Reading the interface between a nanobody and ribosomal protein bS18

A leucine at the end of a helix in bS18, a protein of the bacterial small ribosomal subunit, offers a binder both a greasy side chain to cover and a backbone to hydrogen-bond with. The binder here is a nanobody. All structures and effects on binding described below are inferred by computation, not observed in experiments.

Target sequence: MRRDKKRSRKRVCSFCVDKIEQVDYKDVNRLRRYISERGKILPRRISGNCAHHQRQLTRAIKRARALALLPYTAE

Starting nanobody: EVQLVESGGGLVQPGGSLTLSCAASGFTFSSFTMAWYRQAPGKKRELVAGITPGGDKDYADSVKGRFTISRDNAKNSVYLQMNSLRAEDTAVYYCAAIRLLRSSRTIKEYWGQGTLVTVSS

A model of the two together, with the target as the first chain:
Amino acid sequence: MRRDKKRSRKRVCSFCVDKIEQVDYKDVNRLRRYISERGKILPRRISGNCAHHQRQLTRAIKRARALALLPYTAE
Amino acid sequence: EVQLVESGGGLVQPGGSLTLSCAASGFTFSSFTMAWYRQAPGKKRELVAGITPGGDKDYADSVKGRFTISRDNAKNSVYLQMNSLRAEDTAVYYCAAIRLLRSSRTIKEYWGQGTLVTVSS
Repeated sequence: MRRDKKRSRKRVCSFCVDKIEQVDYKDVNRLRRYISERGKILPRRISGNCAHHQRQLTRAIKRARALALLPYTAE
Repeated sequence: EVQLVESGGGLVQPGGSLTLSCAASGFTFSSFTMAWYRQAPGKKRELVAGITPGGDKDYADSVKGRFTISRDNAKNSVYLQMNSLRAEDTAVYYCAAIRLLRSSRTIKEYWGQGTLVTVSS
């Protein structure tokens, strides 16, 4: 009856640890942690986030940039 | 004192149009990103559209092609033209002013009280 859990998470998604259900695009200090000095959004291998939160993070960063709350590149 | 006052909400038939207005006072309007949010019953508040001080616009996917945001800095006003309205657009619509405070890297935000839009046959 139980579904086999094929996915085993060896690294810890900080958003999961903090029990964040939705990544807030207005939390610019947290979002900045996931942007390289050249302005690239860090991939999951580097960020350690689960797929769910990584998708939300990408969406949040793009929205924050579109609203002029986060620069596209380092100034 | 900061004020954001929305107007233009009401009852409209599906396929109809409404124009929302938001009059702002008590802050330097031209330096803020202005945005419209909406909240339907039982749902989280969501961004509908935003317009930066430089005039760059962003829209939620669900409203692209139907809604247009604009601003008039001389009148300290932001507008939302809503066309081809659908039942799922029914919500309380809020005007917001948002700005990055570069020194603290935090967000300053001001909110209006909201105006109800009902799309119903």

Numbering runs sequentially along each chain and follows no antibody scheme. The leucine is target Leu67, which the nanobody meets with its CDR1 and CDR2 loops. CDR3 lies against target Lys26, Val28, Asn29, Arg32 and Leu69, while the framework reaches Tyr25 and Arg63. Each trial makes one mutation in the incumbent, the best nanobody so far.

The first trial changes aspartate 56 to threonine, at a CDR2 position with no steady target contact. Predicted binding is about the same, and the starting design stays. The threonine only grazes target Ala66, apparently too lightly to matter.

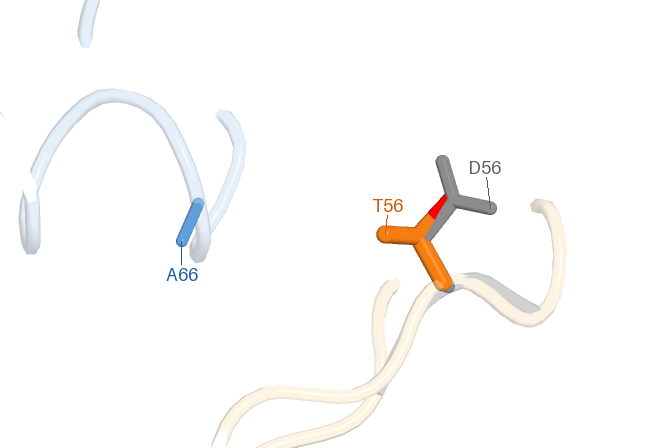
Aspartate 56 to threonine near target Ala66, with the old side chain gray, the new one orange and the target's residues blue. These views use one predicted model apiece and draw its polar contacts as dashes; the description keeps to bonds found in a majority of the models.

Next comes isoleucine 98 to leucine, in CDR3, where the isoleucine rests against target Leu69. Predicted binding is stronger, and this variant becomes the incumbent. Leu98 keeps the Leu69 contact, and the backbone of binder Ser104 gains a hydrogen bond to target Asn29. The two side chains differ only in branching, so the new shape may let the loop settle better.

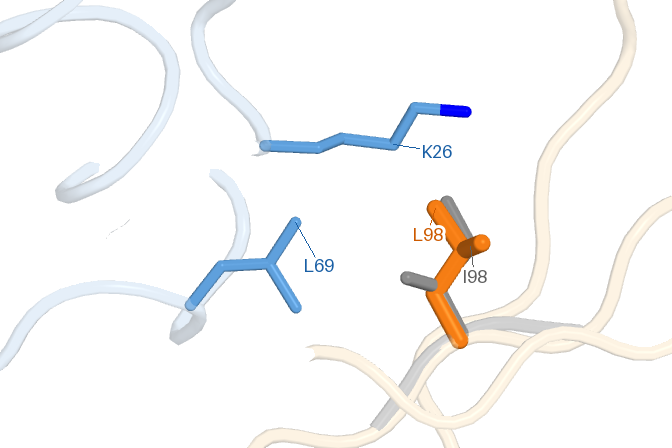
Isoleucine 98 to leucine, with target Lys26 and Leu69.

Threonine 52 to tyrosine alters a CDR2 residue that lies against target Leu67 and Ala68. The variant is far less likely to bind, by the model, and is dropped. No reliable bound arrangement emerges, so there are no new contacts to inspect. A large ring plausibly cannot fit where the threonine sits.

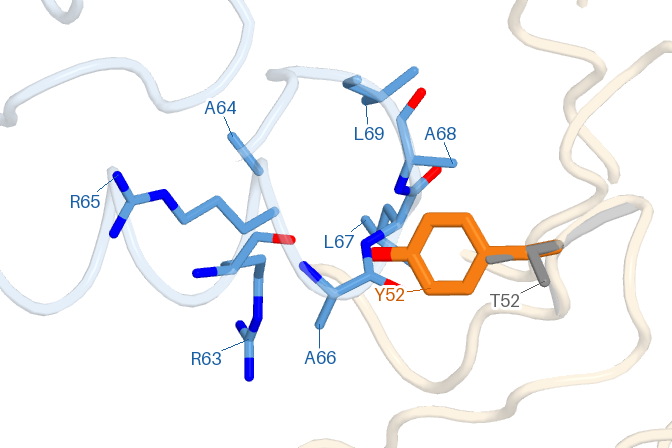
Threonine 52 to tyrosine, overlaid on the earlier design's pose, with target Arg63 through Leu69.

In CDR1, threonine 33 to asparagine replaces a residue that both touches target Leu67 and hydrogen-bonds to its backbone. This is predicted to diminish binding greatly, so Thr33 stays. The model cannot place the variant with confidence. Asparagine also forms hydrogen bonds, but its different reach and lack of a methyl group may spoil the fit.

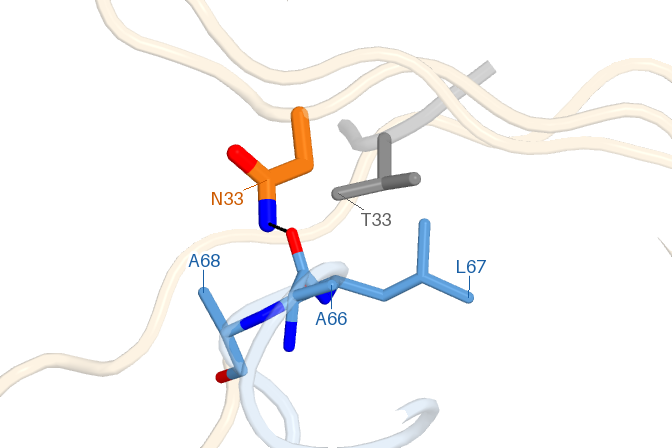
Threonine 33 to asparagine, with target Ala66, Leu67 and Ala68.

Arginine 99 to isoleucine changes a CDR3 residue that merely brushes target Leu69. Predicted binding hardly moves, and the incumbent stands. Isoleucine makes the same glancing contact, suggesting that a hydrophobic side chain earns little unless it is positioned to bury itself against the target.

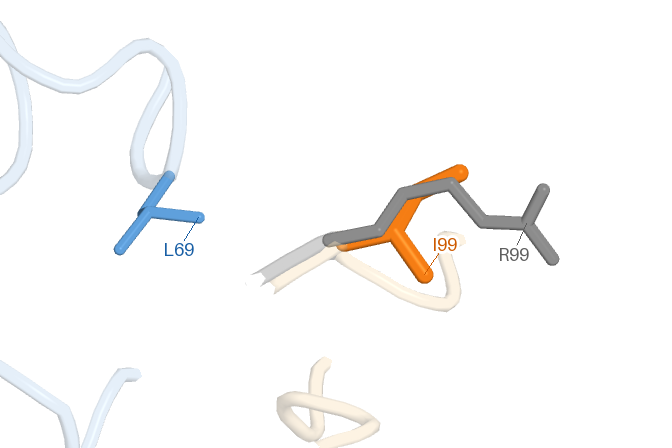
Arginine 99 to isoleucine, beside target Leu69.

Aspartate 58 to methionine removes a CDR2 carboxylate that forms a salt bridge with target Arg63, on a residue that also touches Ala66. Predicted binding is much weaker, and the mutation is set aside. The variant has no dependable docked structure. The lost charge is a likely cause, although methionine's extra length could also matter.

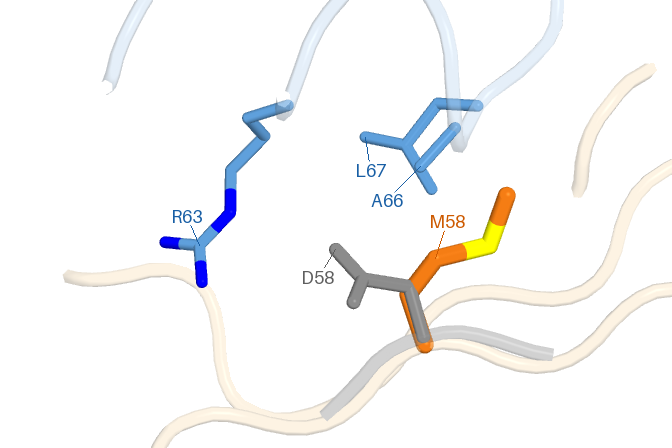
Aspartate 58 to methionine, overlaid on the earlier pose, with target Arg63, Ala66 and Leu67.

Aspartate 58 to serine puts a small polar residue in place of the same partner of target Arg63 and Ala66. By the model, this variant is much less likely to bind, and Asp58 remains. Its placement is again uncertain. Serine is unlikely to crowd anything, which points toward the missing charge.

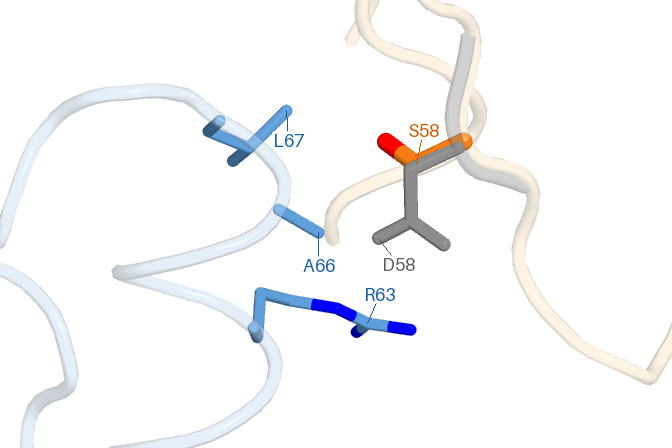
Aspartate 58 to serine, overlaid on the earlier pose, with target Arg63, Ala66 and Leu67.

Serine 103 to arginine adds a positive charge at a CDR3 position that makes no lasting contact with the target. Predicted binding is essentially unchanged, and the serine is kept. The arginine finds no partner either. The backbone of binder Arg105 loses its hydrogen bond to target Asn29, at no evident cost.

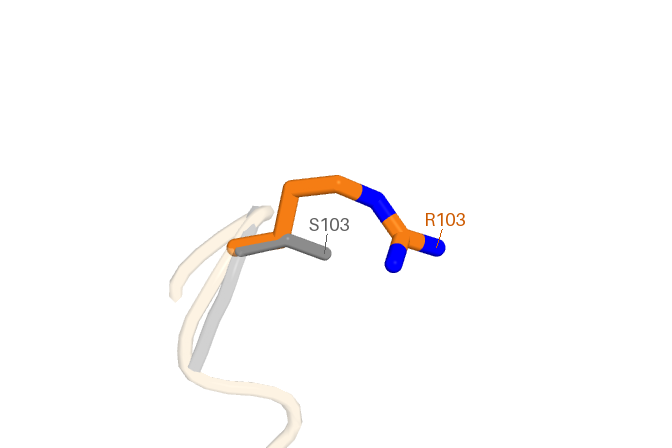
Serine 103 to arginine, with no target residue near enough to draw.

Aspartate 58 to phenylalanine trades the salt bridge to target Arg63, beside the Ala66 contact, for an aromatic ring. The mutation is predicted to diminish binding sharply and is discarded. No convincing complex results. Flexible, small and aromatic replacements all fare alike, so their shared lack of negative charge is the simplest explanation.

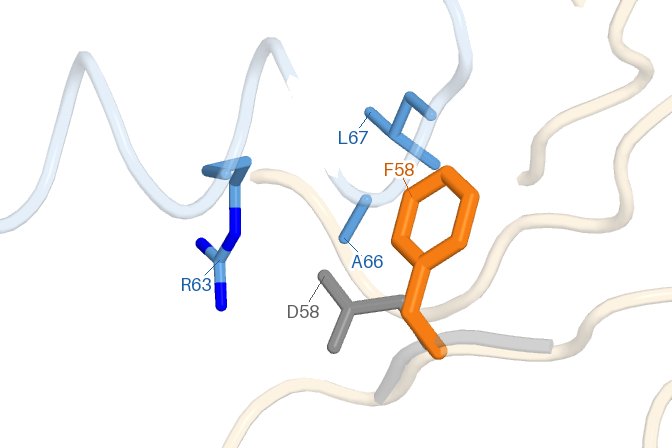
Aspartate 58 to phenylalanine, overlaid on the earlier pose, with target Arg63, Ala66 and Leu67.

Glycine 50 to methionine adds a side chain where CDR2 only just reaches target Leu67. Predicted binding is far weaker, so the glycine stays. The model settles on no trustworthy arrangement. Glycine may be leaving room for the target to approach, in which case a faint contact does not mean that a position is free to change.

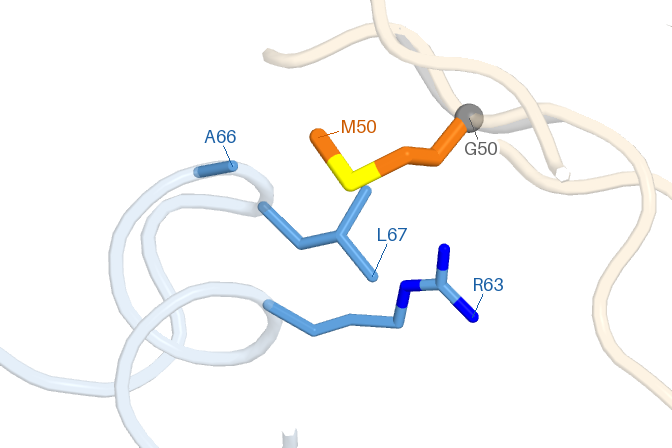
Glycine 50 to methionine, overlaid on the earlier pose, with target Arg63, Ala66 and Leu67.

Glutamate 109 to aspartate shortens a CDR3 residue that lies along target Lys26 and forms a salt bridge with it. The variant is less likely to bind, by the model, and is not kept. The salt bridge survives, but the packing goes, as does the hydrogen bond from binder Ser104 to target Asn29. Glutamate's extra methylene seems to supply a fit that charge alone does not.

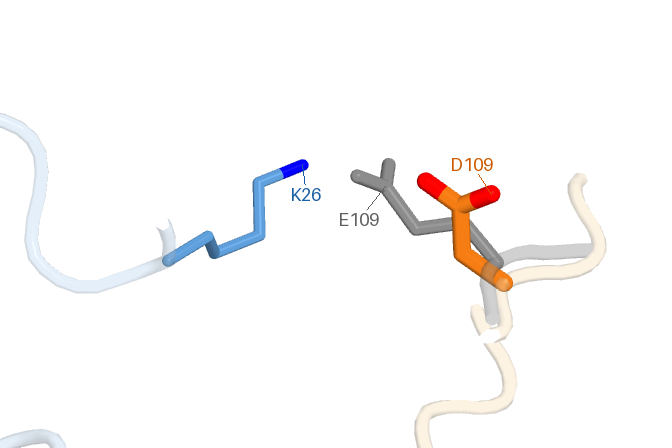
Glutamate 109 to aspartate, with target Lys26.

Arginine 105 to glutamine neutralizes a CDR3 residue that touches target Asn29 and the like-charged Arg32, and whose backbone hydrogen-bonds to Asn29. Predicted binding stays about level, leaving the incumbent in place. Glutamine still touches Arg32 but gives up the Asn29 contacts. Relief from repulsion may offset that loss, or neither may matter much.

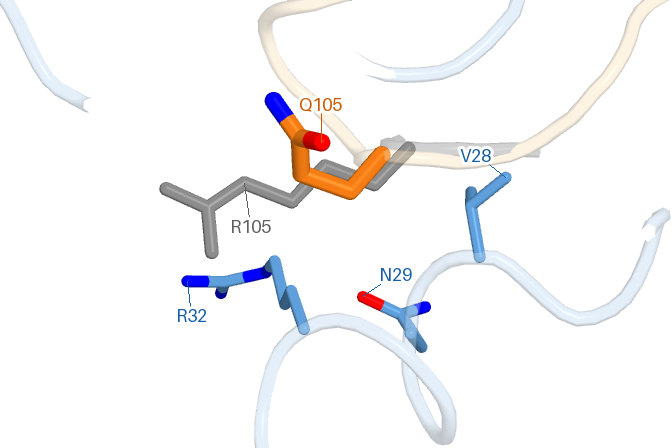
Arginine 105 to glutamine, with target Val28, Asn29 and Arg32.

Threonine 52 to asparagine revisits the CDR2 residue resting on target Leu67 and Ala68. The mutation is predicted to boost binding and is carried forward. Asn52 keeps both contacts and adds a hydrogen bond to the backbone of target Ala66, the likely source of the gain. Elsewhere, binder Asp58 shifts its packing from Ala66 to Leu67, Leu98 meets target Lys26, and Arg105 loses its backbone bond to Asn29.

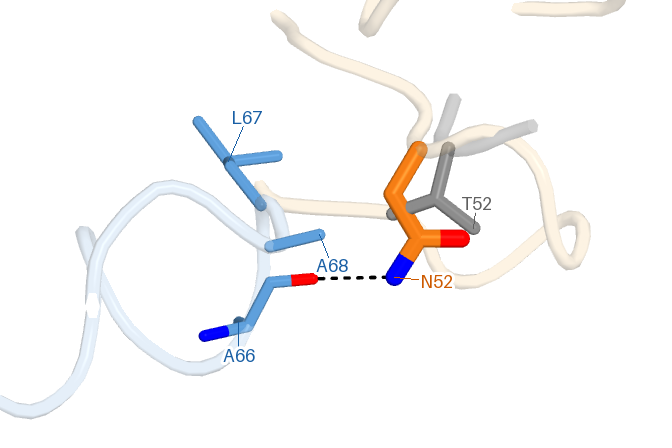
Threonine 52 to asparagine, with target Ala66, Leu67 and Ala68.

Isoleucine 107 to leucine reshapes a CDR3 side chain nestled among target Lys26, Val28 and Leu69. Predicted binding is much weaker, and Ile107 stays. Leucine holds Lys26 and Leu69 but misses Val28. Binder Leu100 also loses Val28, Leu98 loses Lys26, and framework Lys44 loses a salt bridge to target Glu21. The swap that helps at position 98 appears to unsettle a whole cluster here.

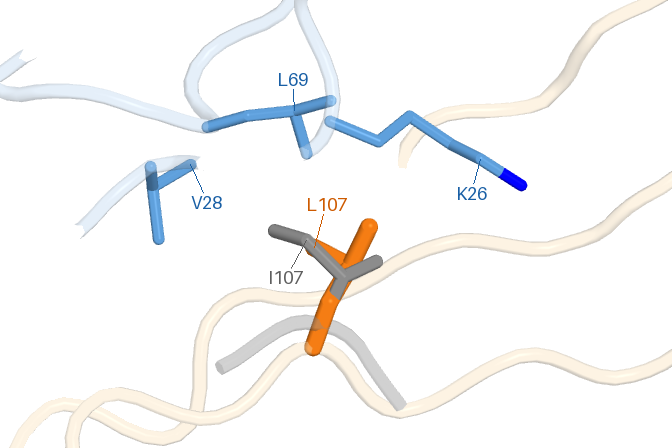
Isoleucine 107 to leucine, with target Lys26, Val28 and Leu69.

Aspartate 56 to threonine now returns, in an incumbent whose aspartate skims target Ala66. By the model, the variant is more likely to bind, and it becomes the incumbent. Thr56 sits properly against Ala66, a suitable partner for its methyl group. Since the first trial the nanobody has acquired Leu98 and Asn52, and the nearby Asn52 may position the loop for this contact, though no trial isolates that effect.

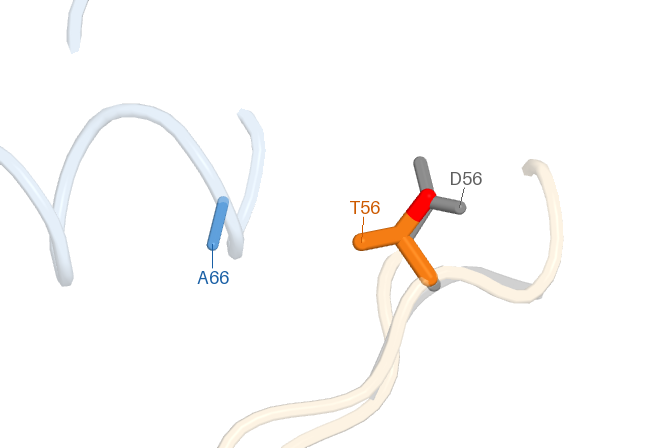
Aspartate 56 to threonine, beside target Ala66.

Isoleucine 107 to tryptophan enlarges the residue held among target Lys26, Val28 and Leu69. This is predicted to diminish binding greatly, and the incumbent holds. Tryptophan, like leucine, keeps Lys26 and Leu69 but misses Val28. Binder Leu98 loses Leu69, Leu100 loses target Pro71, and Ser104 loses its bond to Asn29. A new salt bridge from binder Asp61 to target Arg59 evidently cannot compensate for what looks like a poor fit.

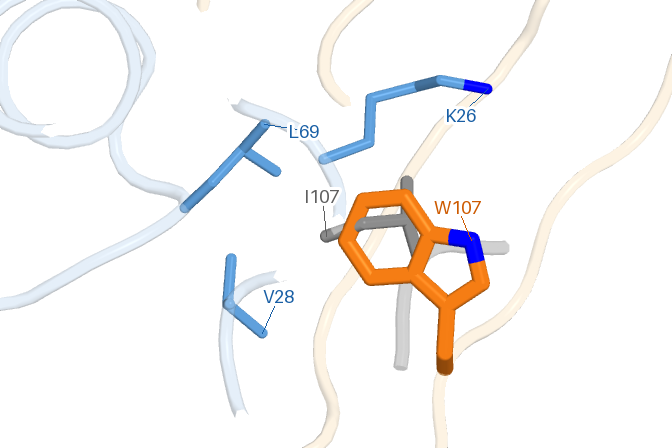
Isoleucine 107 to tryptophan, with target Lys26, Val28 and Leu69.

Arginine 105 to tyrosine replaces the residue lying against target Asn29 and the positively charged Arg32. There is no clear change in predicted binding, so the arginine remains. Tyrosine touches target Val28, Arg32 and Pro71, and binder Asp61 pairs with target Arg59. The contacts do not explain why these additions bring no gain.

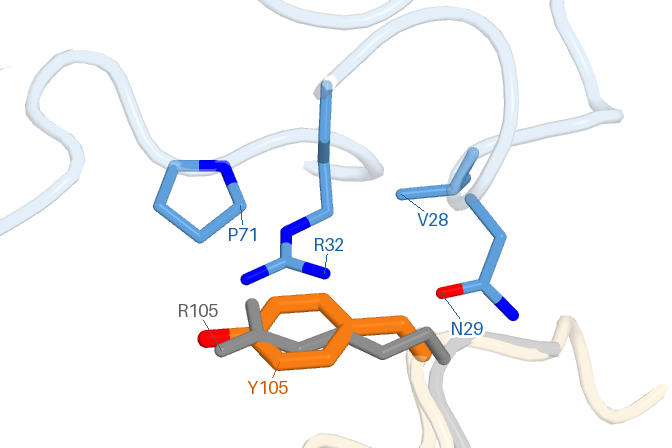
Arginine 105 to tyrosine, with target Val28, Asn29, Arg32 and Pro71.

Asparagine 52 to tryptophan replaces the amide that bonds to the backbone of target Ala66 and touches Leu67 and Ala68. The variant is far less likely to bind, by the model, and is rejected. It cannot be placed reliably on the target. As with tyrosine, the ring is probably too large for a space that accepts threonine and asparagine.

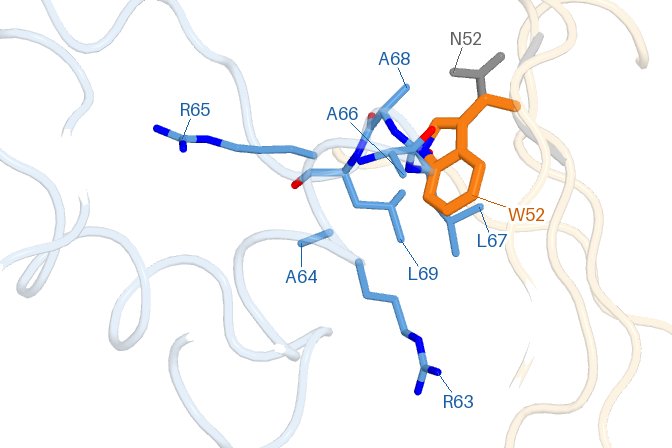
Asparagine 52 to tryptophan, overlaid on the earlier pose, with target Arg63 through Leu69.

The best design of the series combines isoleucine 98 to leucine, threonine 52 to asparagine and aspartate 56 to threonine. Its predicted binding is far stronger than that of the start, and its interface is modelled with confidence.

Final nanobody: EVQLVESGGGLVQPGGSLTLSCAASGFTFSSFTMAWYRQAPGKKRELVAGINPGGTKDYADSVKGRFTISRDNAKNSVYLQMNSLRAEDTAVYYCAALRLLRSSRTIKEYWGQGTLVTVSS

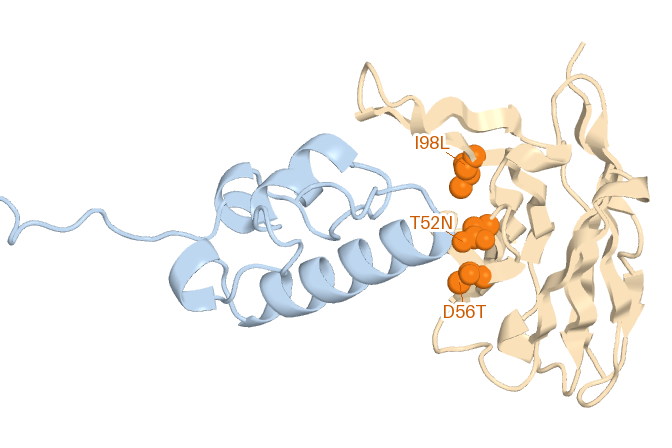
The whole final complex, with the target pale blue, the binder pale orange and the side chains that differ from the start as orange spheres.

Around target Ala66, Leu67 and Ala68, the predictions favor compact binder residues: Thr33 and Asn52 to hydrogen-bond with the backbone, Thr56 to cover Ala66 in this setting, and Gly50, apparently to leave room. They also favor acids facing the target's basic residues, with Asp58 bridging to Arg59 and Arg63 in the final model and Glu109 long enough to lie along Lys26. Over target Lys26, Val28 and Leu69 they prefer precisely shaped aliphatic side chains, leucine at 98 and isoleucine at 107. Binder Leu100 and framework Tyr37, Lys44 and Leu47 also make contacts, but no trial tests them.

The predictions argue against bulk at binder positions 50 and 52, asparagine at 33, a neutral residue at 58, a shorter acid at 109, and replacements at 107 that give up target Val28. Positions 99, 103 and 105 tolerate the mutations tried and appear to offer the most freedom.